Interviewer: What surface of the target does this binder cover?

Designer: A largely hydrophobic stretch of strands and flanking loops on a DUF2790 domain-containing protein from Pseudomonas. The binder is a 68-residue, three-helix minibinder. Every structure and binding outcome here is computed, and none is measured.

Interviewer: The target sequence is: MKHIKLAMIIAAAMAMPFAMASDLTDKESDRVLHKNQALVQKYAEDHGKPAPQVIKYKYGMEMDIFKVVSVSRPADVCRVVPARITYEDSQGSLNTIEYLVMGTGCRSDG

The starting binder is: QSEFEEAFEEAIRILRRNGKELSPREIKRLRRRFQRYLERFLSELESIDRTQILLAAIAFIYDFLRRQ

How do they fit together?

Designer: Helix 1 lies along target residues I65 to V68, and helix 2 covers the target's V80 and L100 to M102. The following loop meets target Y57 and Y59, and helix 3 runs across target M63, I85 and Y99 toward V71.

Interviewer: That start is the current lead. What happens with the binder swaps I14→V and R67→K?

Designer: Predicted affinity is about unchanged, so neither is kept. I14 rests against target I65, whereas the shorter valine only grazes I65 and V68. Lysine gives up R67's faint contact with target T104.

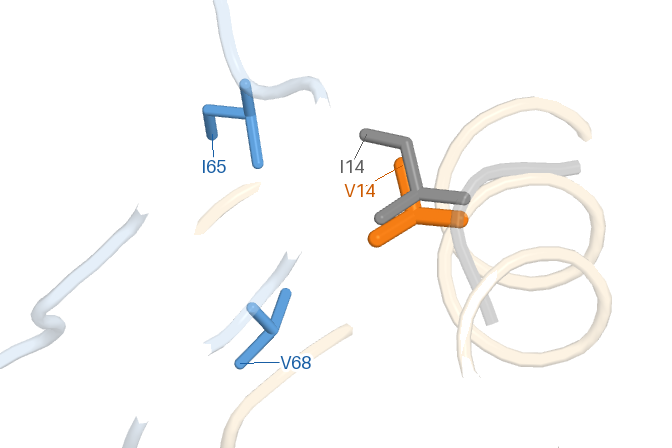
I14→V near target I65 and V68, with the old side chain gray, the new one orange and target residues blue. The close-ups each come from a single predicted structure, whose polar contacts are dashed; a bond that most other predictions lack is treated as absent in the text.

Interviewer: What about Y37→K with L55→F?

Designer: This variant is predicted to weaken binding. Lysine trades tyrosine's hydrogen bond to the target's M102 backbone for one to G103, plus a salt bridge with D109. L55 sits among target Y57, M63, I85 and Y99, and phenylalanine also reaches I65 and I97. The added contacts don't explain the decline, and either swap could be responsible.

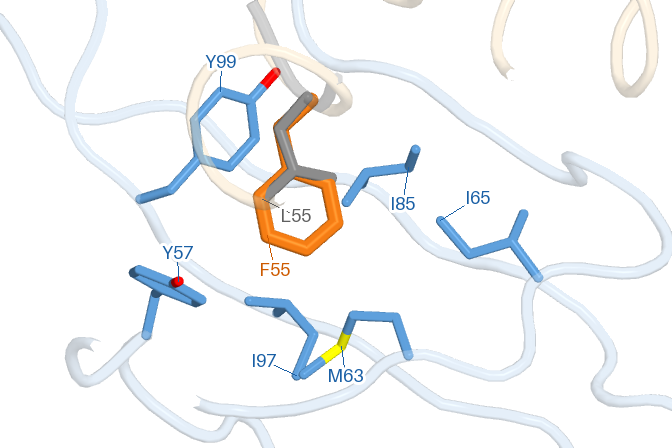
L55→F among target Y57, M63, I65, I85, I97 and Y99.

Interviewer: And Y37→K with L55→W?

Designer: Predicted affinity falls sharply. The lysine behaves as before, so the further drop points to tryptophan. It touches target Y57, I97 and Y99 but loses M63 and I85, suggesting that it is too bulky to settle where leucine does.

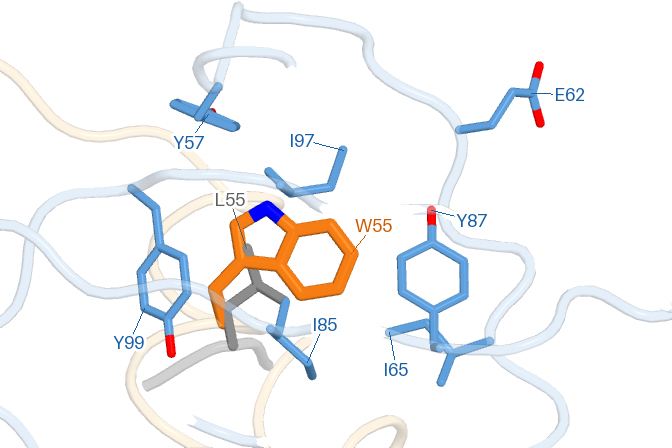
L55→W with target residues including Y57, I85, I97 and Y99.

Interviewer: How does Y37→R fare alongside E46→D?

Designer: Predicted binding holds level, and the current lead stays. Arginine preserves the hydrogen bond to the target's M102 backbone and forms a salt bridge with D109. Binder R40 loses its own bridge to that residue, so gain and loss may cancel. Position 46 has no lasting target contact either way.

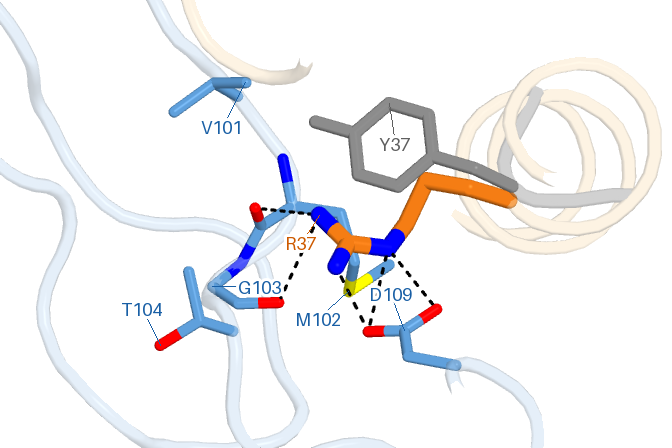
Y37→R beside target V101, M102, G103, T104 and D109.

Interviewer: What do D49→P and Y62→A do?

Designer: They are predicted to weaken binding greatly. Proline still lies against target Y57 and Y59, but lacks aspartate's hydrogen bonds to Y57 and the G60 backbone. Alanine keeps target V71 but cannot reach V68 as the tyrosine ring does. Either loss could matter.

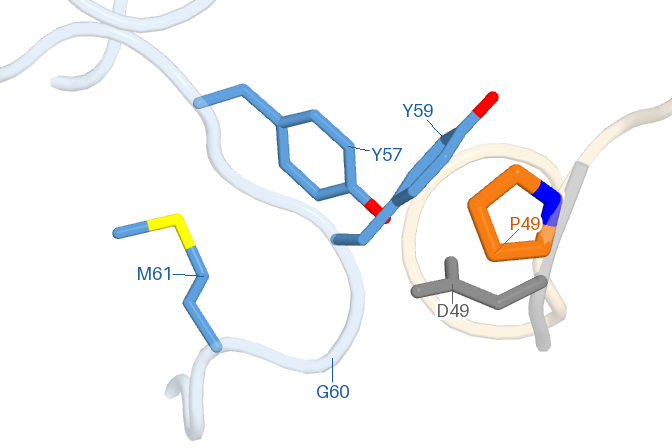
D49→P beside target Y57, Y59, G60 and M61.

Interviewer: Suppose the swaps are L54→F and L55→A.

Designer: Predicted affinity falls steeply. Alanine retains target M63 and Y99 but loses Y57 and I85, probably leaving hydrophobic space unfilled. Phenylalanine at 54 makes firmer contact with target I65, though its own effect can't be separated out.

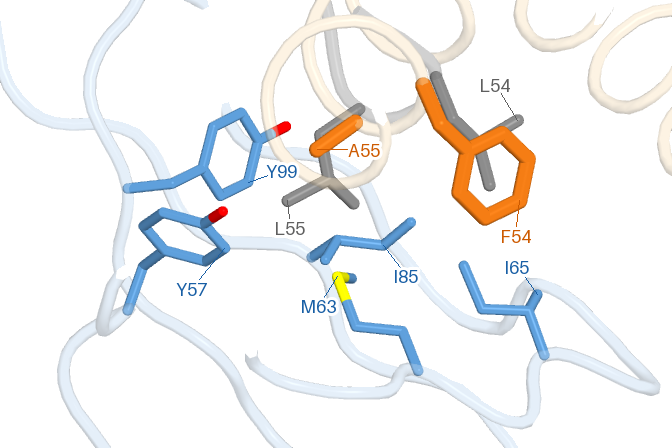
L55→A and L54→F with target Y57, M63, I65, I85 and Y99.

Interviewer: What about S43→R with L45→M?

Designer: The pair is predicted to strengthen binding, and this variant becomes the current lead. Methionine keeps leucine's contact with target V80 and extends to L100, plausibly because its long, flexible chain can follow that hydrophobic surface. Neither serine nor arginine at 43 engages the target steadily, but the gain belongs to the swaps jointly.

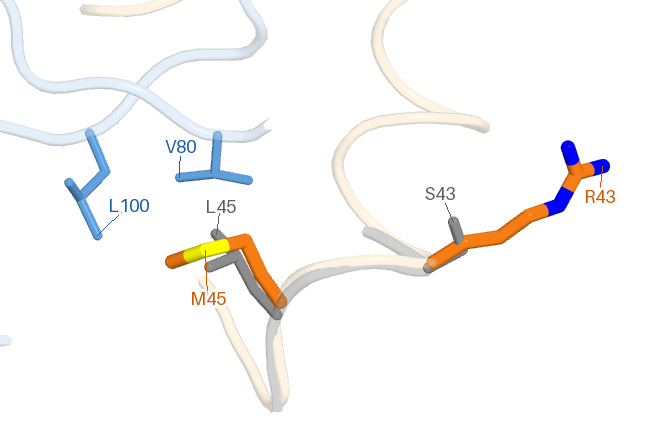
L45→M and S43→R, shown with target V80 and L100.

Interviewer: From there, how do I14→A and L55→M compare?

Designer: Predicted affinity falls. Methionine reproduces leucine's contacts, including a hydrogen bond from its backbone to target Y99. Alanine loses target I65 and only brushes V68. That lost packing is a possible cause, although methionine may carry a cost of its own.

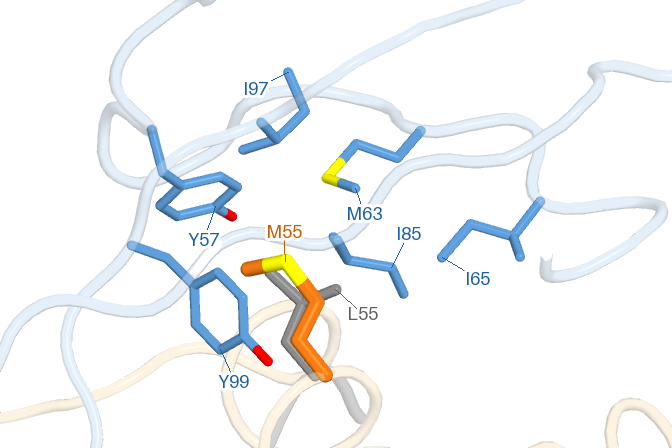
L55→M among target Y57, M63, I85 and Y99.

Interviewer: And if L55→M comes with F41→W?

Designer: That combination is predicted to weaken binding too. Methionine again matches leucine's contacts. F41 lies across target V80, L100 and V101, whereas tryptophan meets V101 and M102. Binder E44 also loses target V80, and binder M45 loses target L100, so the larger ring may disturb its neighbours.

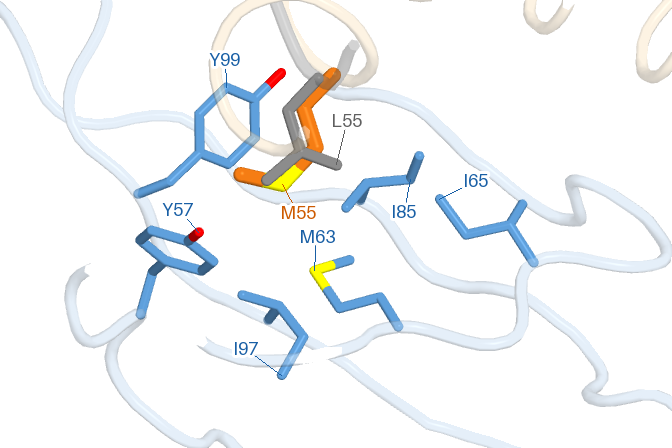
L55→M with target residues including M63, I65, I97 and Y99.

Interviewer: What comes of D49→I with L55→I?

Designer: Predicted affinity falls a long way. The model cannot place this variant reliably, so there are no new contacts to interpret. Isoleucine cannot make D49's side-chain hydrogen bonds, and it branches closer to the backbone than L55, but the cause remains unresolved.

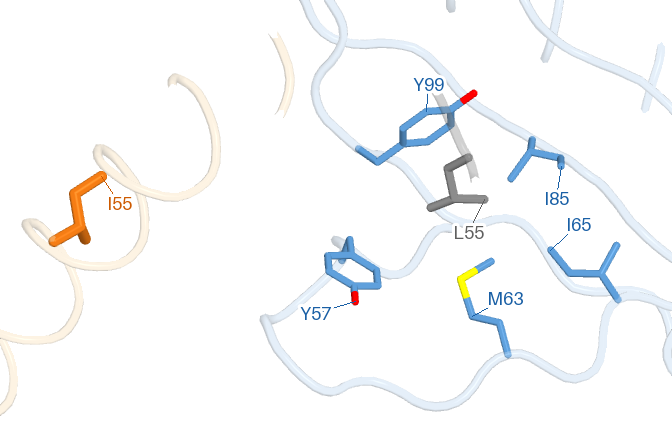
L55→I laid onto the earlier design's pose, with target Y57, M63, I65, I85 and Y99.

Interviewer: How about E44→K and D49→E?

Designer: Predicted affinity hardly moves, and neither swap is carried forward. Glutamate at 49 preserves the hydrogen bonds to target Y57 and the G60 backbone. Lysine at 44 lies against target V80 and M102 despite the reversed charge, suggesting that this contact uses the side chain's hydrocarbon stem.

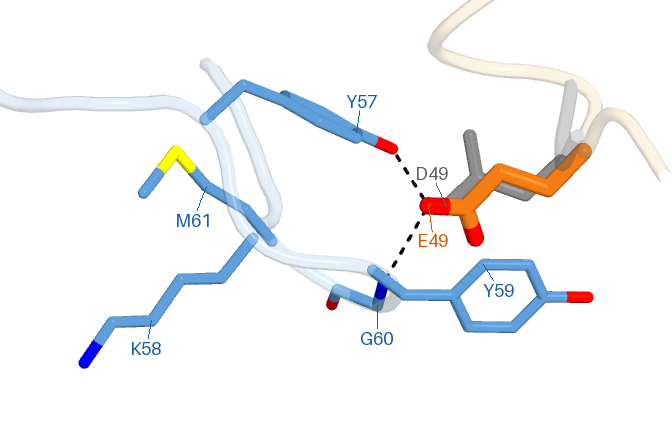
D49→E beside target Y57, K58, Y59, G60 and M61.

Interviewer: And E44→D with R67→E?

Designer: These are predicted to weaken binding. Aspartate still meets target V80 and M102, and position 67 loses only a glancing contact with target T104, so the contacts don't explain it. The shorter stem at 44 or the new negative charge at 67 might contribute.

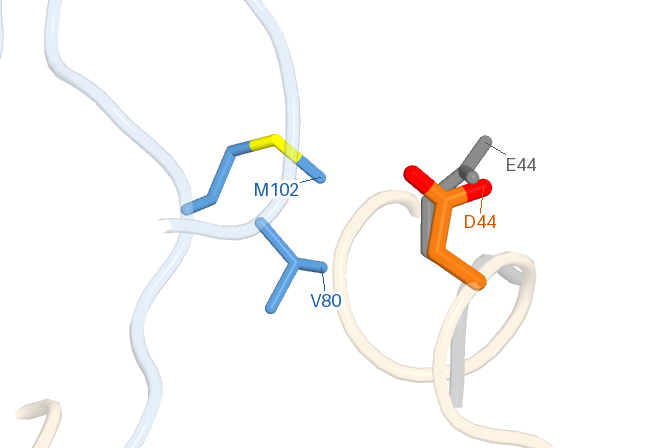
E44→D next to target V80 and M102.

Interviewer: What happens with M45→F and Y62→M?

Designer: Predicted affinity falls. Phenylalanine retains target V80 and L100, but methionine at 62 loses target V68 and only skims V71. As with the earlier alanine, this hints that a broad ring suits those valines, though neither variant isolates position 62.

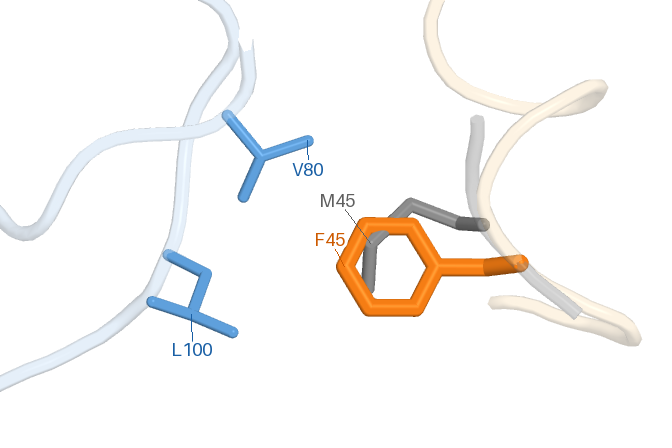
M45→F next to target V80 and L100.

Interviewer: What about Q52→V together with R66→K?

Designer: Binding is predicted to weaken. Valine keeps glutamine's contact with target Y57, although binder L55 loses its own. R66 lies along target R73, despite their like charges, and hydrogen-bonds to the V71 backbone. Lysine maintains neither interaction, perhaps because it lacks arginine's reach and flat, hydrogen-bonding tip.

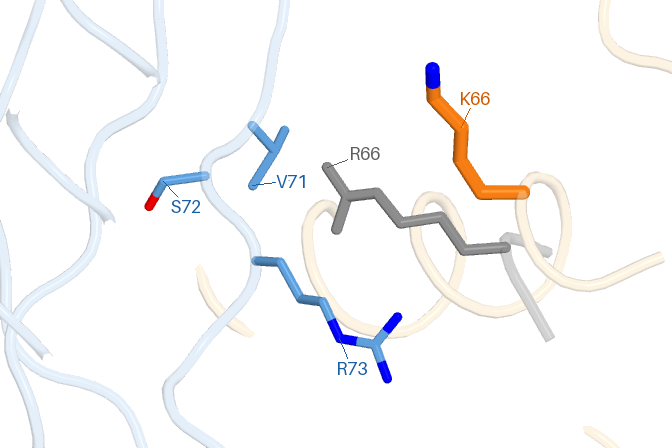
R66→K near target V71, S72 and R73.

Interviewer: How does a variant with S47→N and L55→V do?

Designer: Its predicted affinity is about the same, so the current lead stands. Valine keeps target M63, I85 and Y99, but loses Y57 and the backbone hydrogen bond to Y99. Asparagine sits more firmly against target Y59 than serine does. Valine may be tolerated, or asparagine may offset its cost.

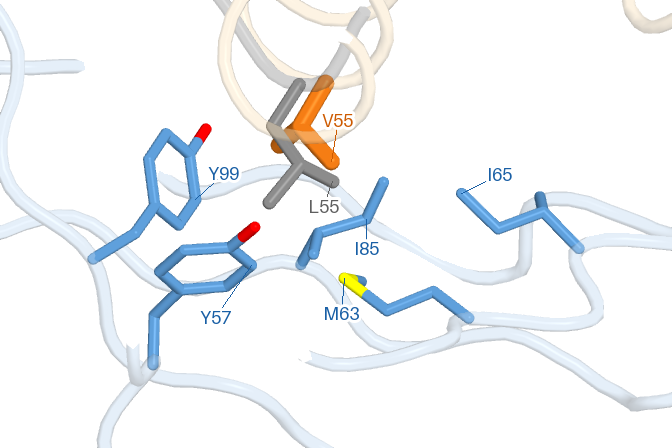
L55→V among target Y57, M63, I65, I85 and Y99.

Interviewer: What do Y37→K and L55→F do now that R43 and M45 are present?

Designer: Again, predicted affinity falls. Lysine shifts the hydrogen bond from the target's M102 backbone to G103, this time without a salt bridge. Phenylalanine once more adds target I65 and I97, a reminder that touching more residues need not mean fitting better.

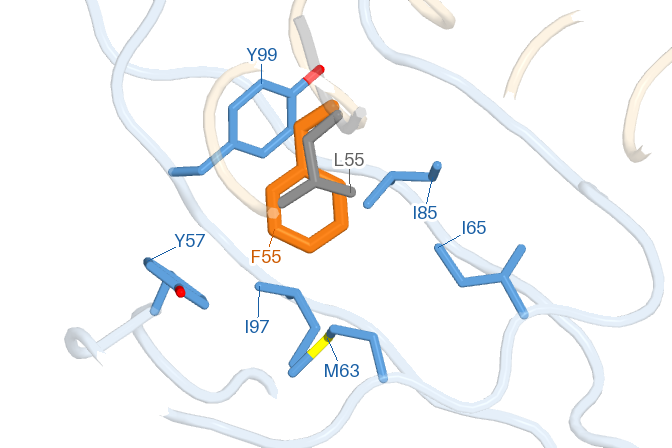
L55→F with target Y57, M63, I65, I85, I97 and Y99.

Interviewer: And R36→K with E44→Q?

Designer: Predicted binding is essentially unchanged, and neither is kept. Lysine drops R36's contact with target D109. Glutamine stays against target V80 and M102 and adds a hydrogen bond to the V80 backbone, again suggesting that position 44 needs no negative charge.

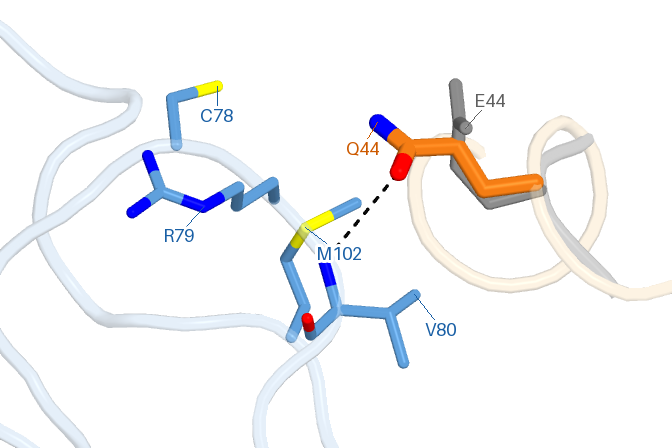
E44→Q beside target C78, R79, V80 and M102.

Interviewer: What follows from I48→L and L54→I?

Designer: Predicted affinity rises, making this variant the current lead. Position 48 only grazes target Y59 before and after, and position 54 gives up a faint contact with target I65. The contacts don't account for the gain; a subtle change in the binder's own packing is one possibility.

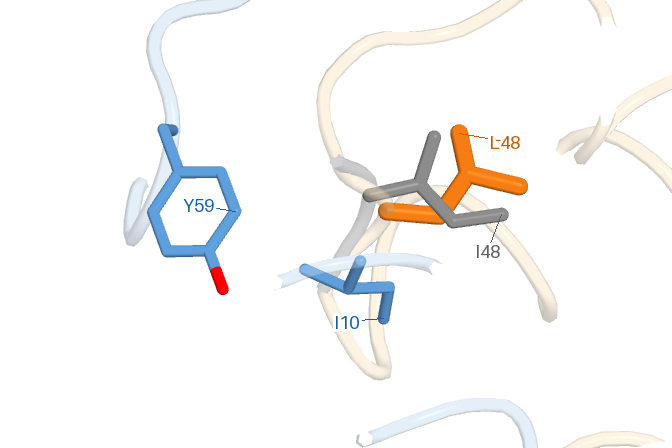
I48→L with target I10 and Y59, the old binder laid onto the new pose.

Interviewer: What about F41→S with L55→M?

Designer: This pair is predicted to weaken binding. In the current lead, F41 spans target V80, L100, V101 and M102, while the small, polar serine just brushes M102, probably leaving that patch poorly covered. Methionine keeps leucine's packing partners but loses the backbone hydrogen bond to target Y99, so both swaps may contribute.

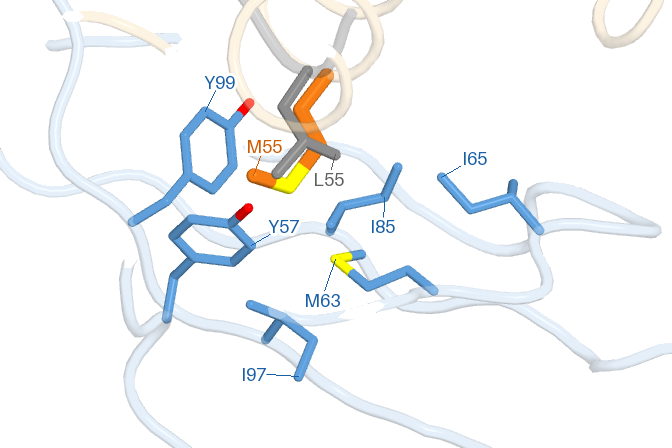
L55→M beside target Y57, M63, I85 and Y99.

Interviewer: Which design is best overall?

Designer: The one carrying S43→R, L45→M, I48→L and L54→I. It is predicted to bind more strongly than the start, and its interface is modelled with confidence. Its sequence is: QSEFEEAFEEAIRILRRNGKELSPREIKRLRRRFQRYLERFLREMESLDRTQIILAAIAFIYDFLRRQ

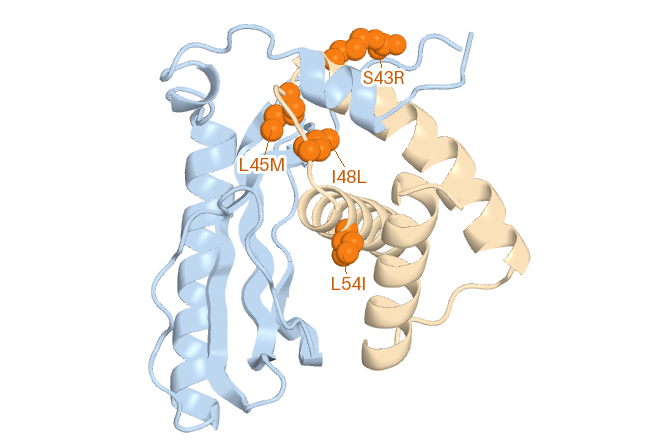
The final complex, with the target pale blue, the binder pale orange and side chains that differ from the start as orange spheres.

Interviewer: So what does this target want from a binder?

Designer: The predictions favor hydrophobic side chains sized to each patch: leucine at 55 among target Y57, M63, I85 and Y99, phenylalanine at 41 and methionine at 45 over target V80 and L100, and tyrosine at 62 across target V68 and V71. Isoleucine or valine suits position 14, beside target I65. Leucine at 48 and isoleucine at 54 are favored together, despite little target contact.

Around that core, they favor hydrogen bonds to the target's backbone: aspartate or glutamate at 49 for G60, tyrosine or arginine at 37 for M102, and arginine at 66 for V71. Position 44 accepts glutamate, glutamine or lysine.

Because the swaps come in pairs, most of these preferences are inferences. The clearest thing to avoid is tryptophan at 55. The predictions also disfavor variants that put alanine, phenylalanine, methionine or isoleucine there, shrink or enlarge F41, remove the ring at 62, or give up those backbone hydrogen bonds.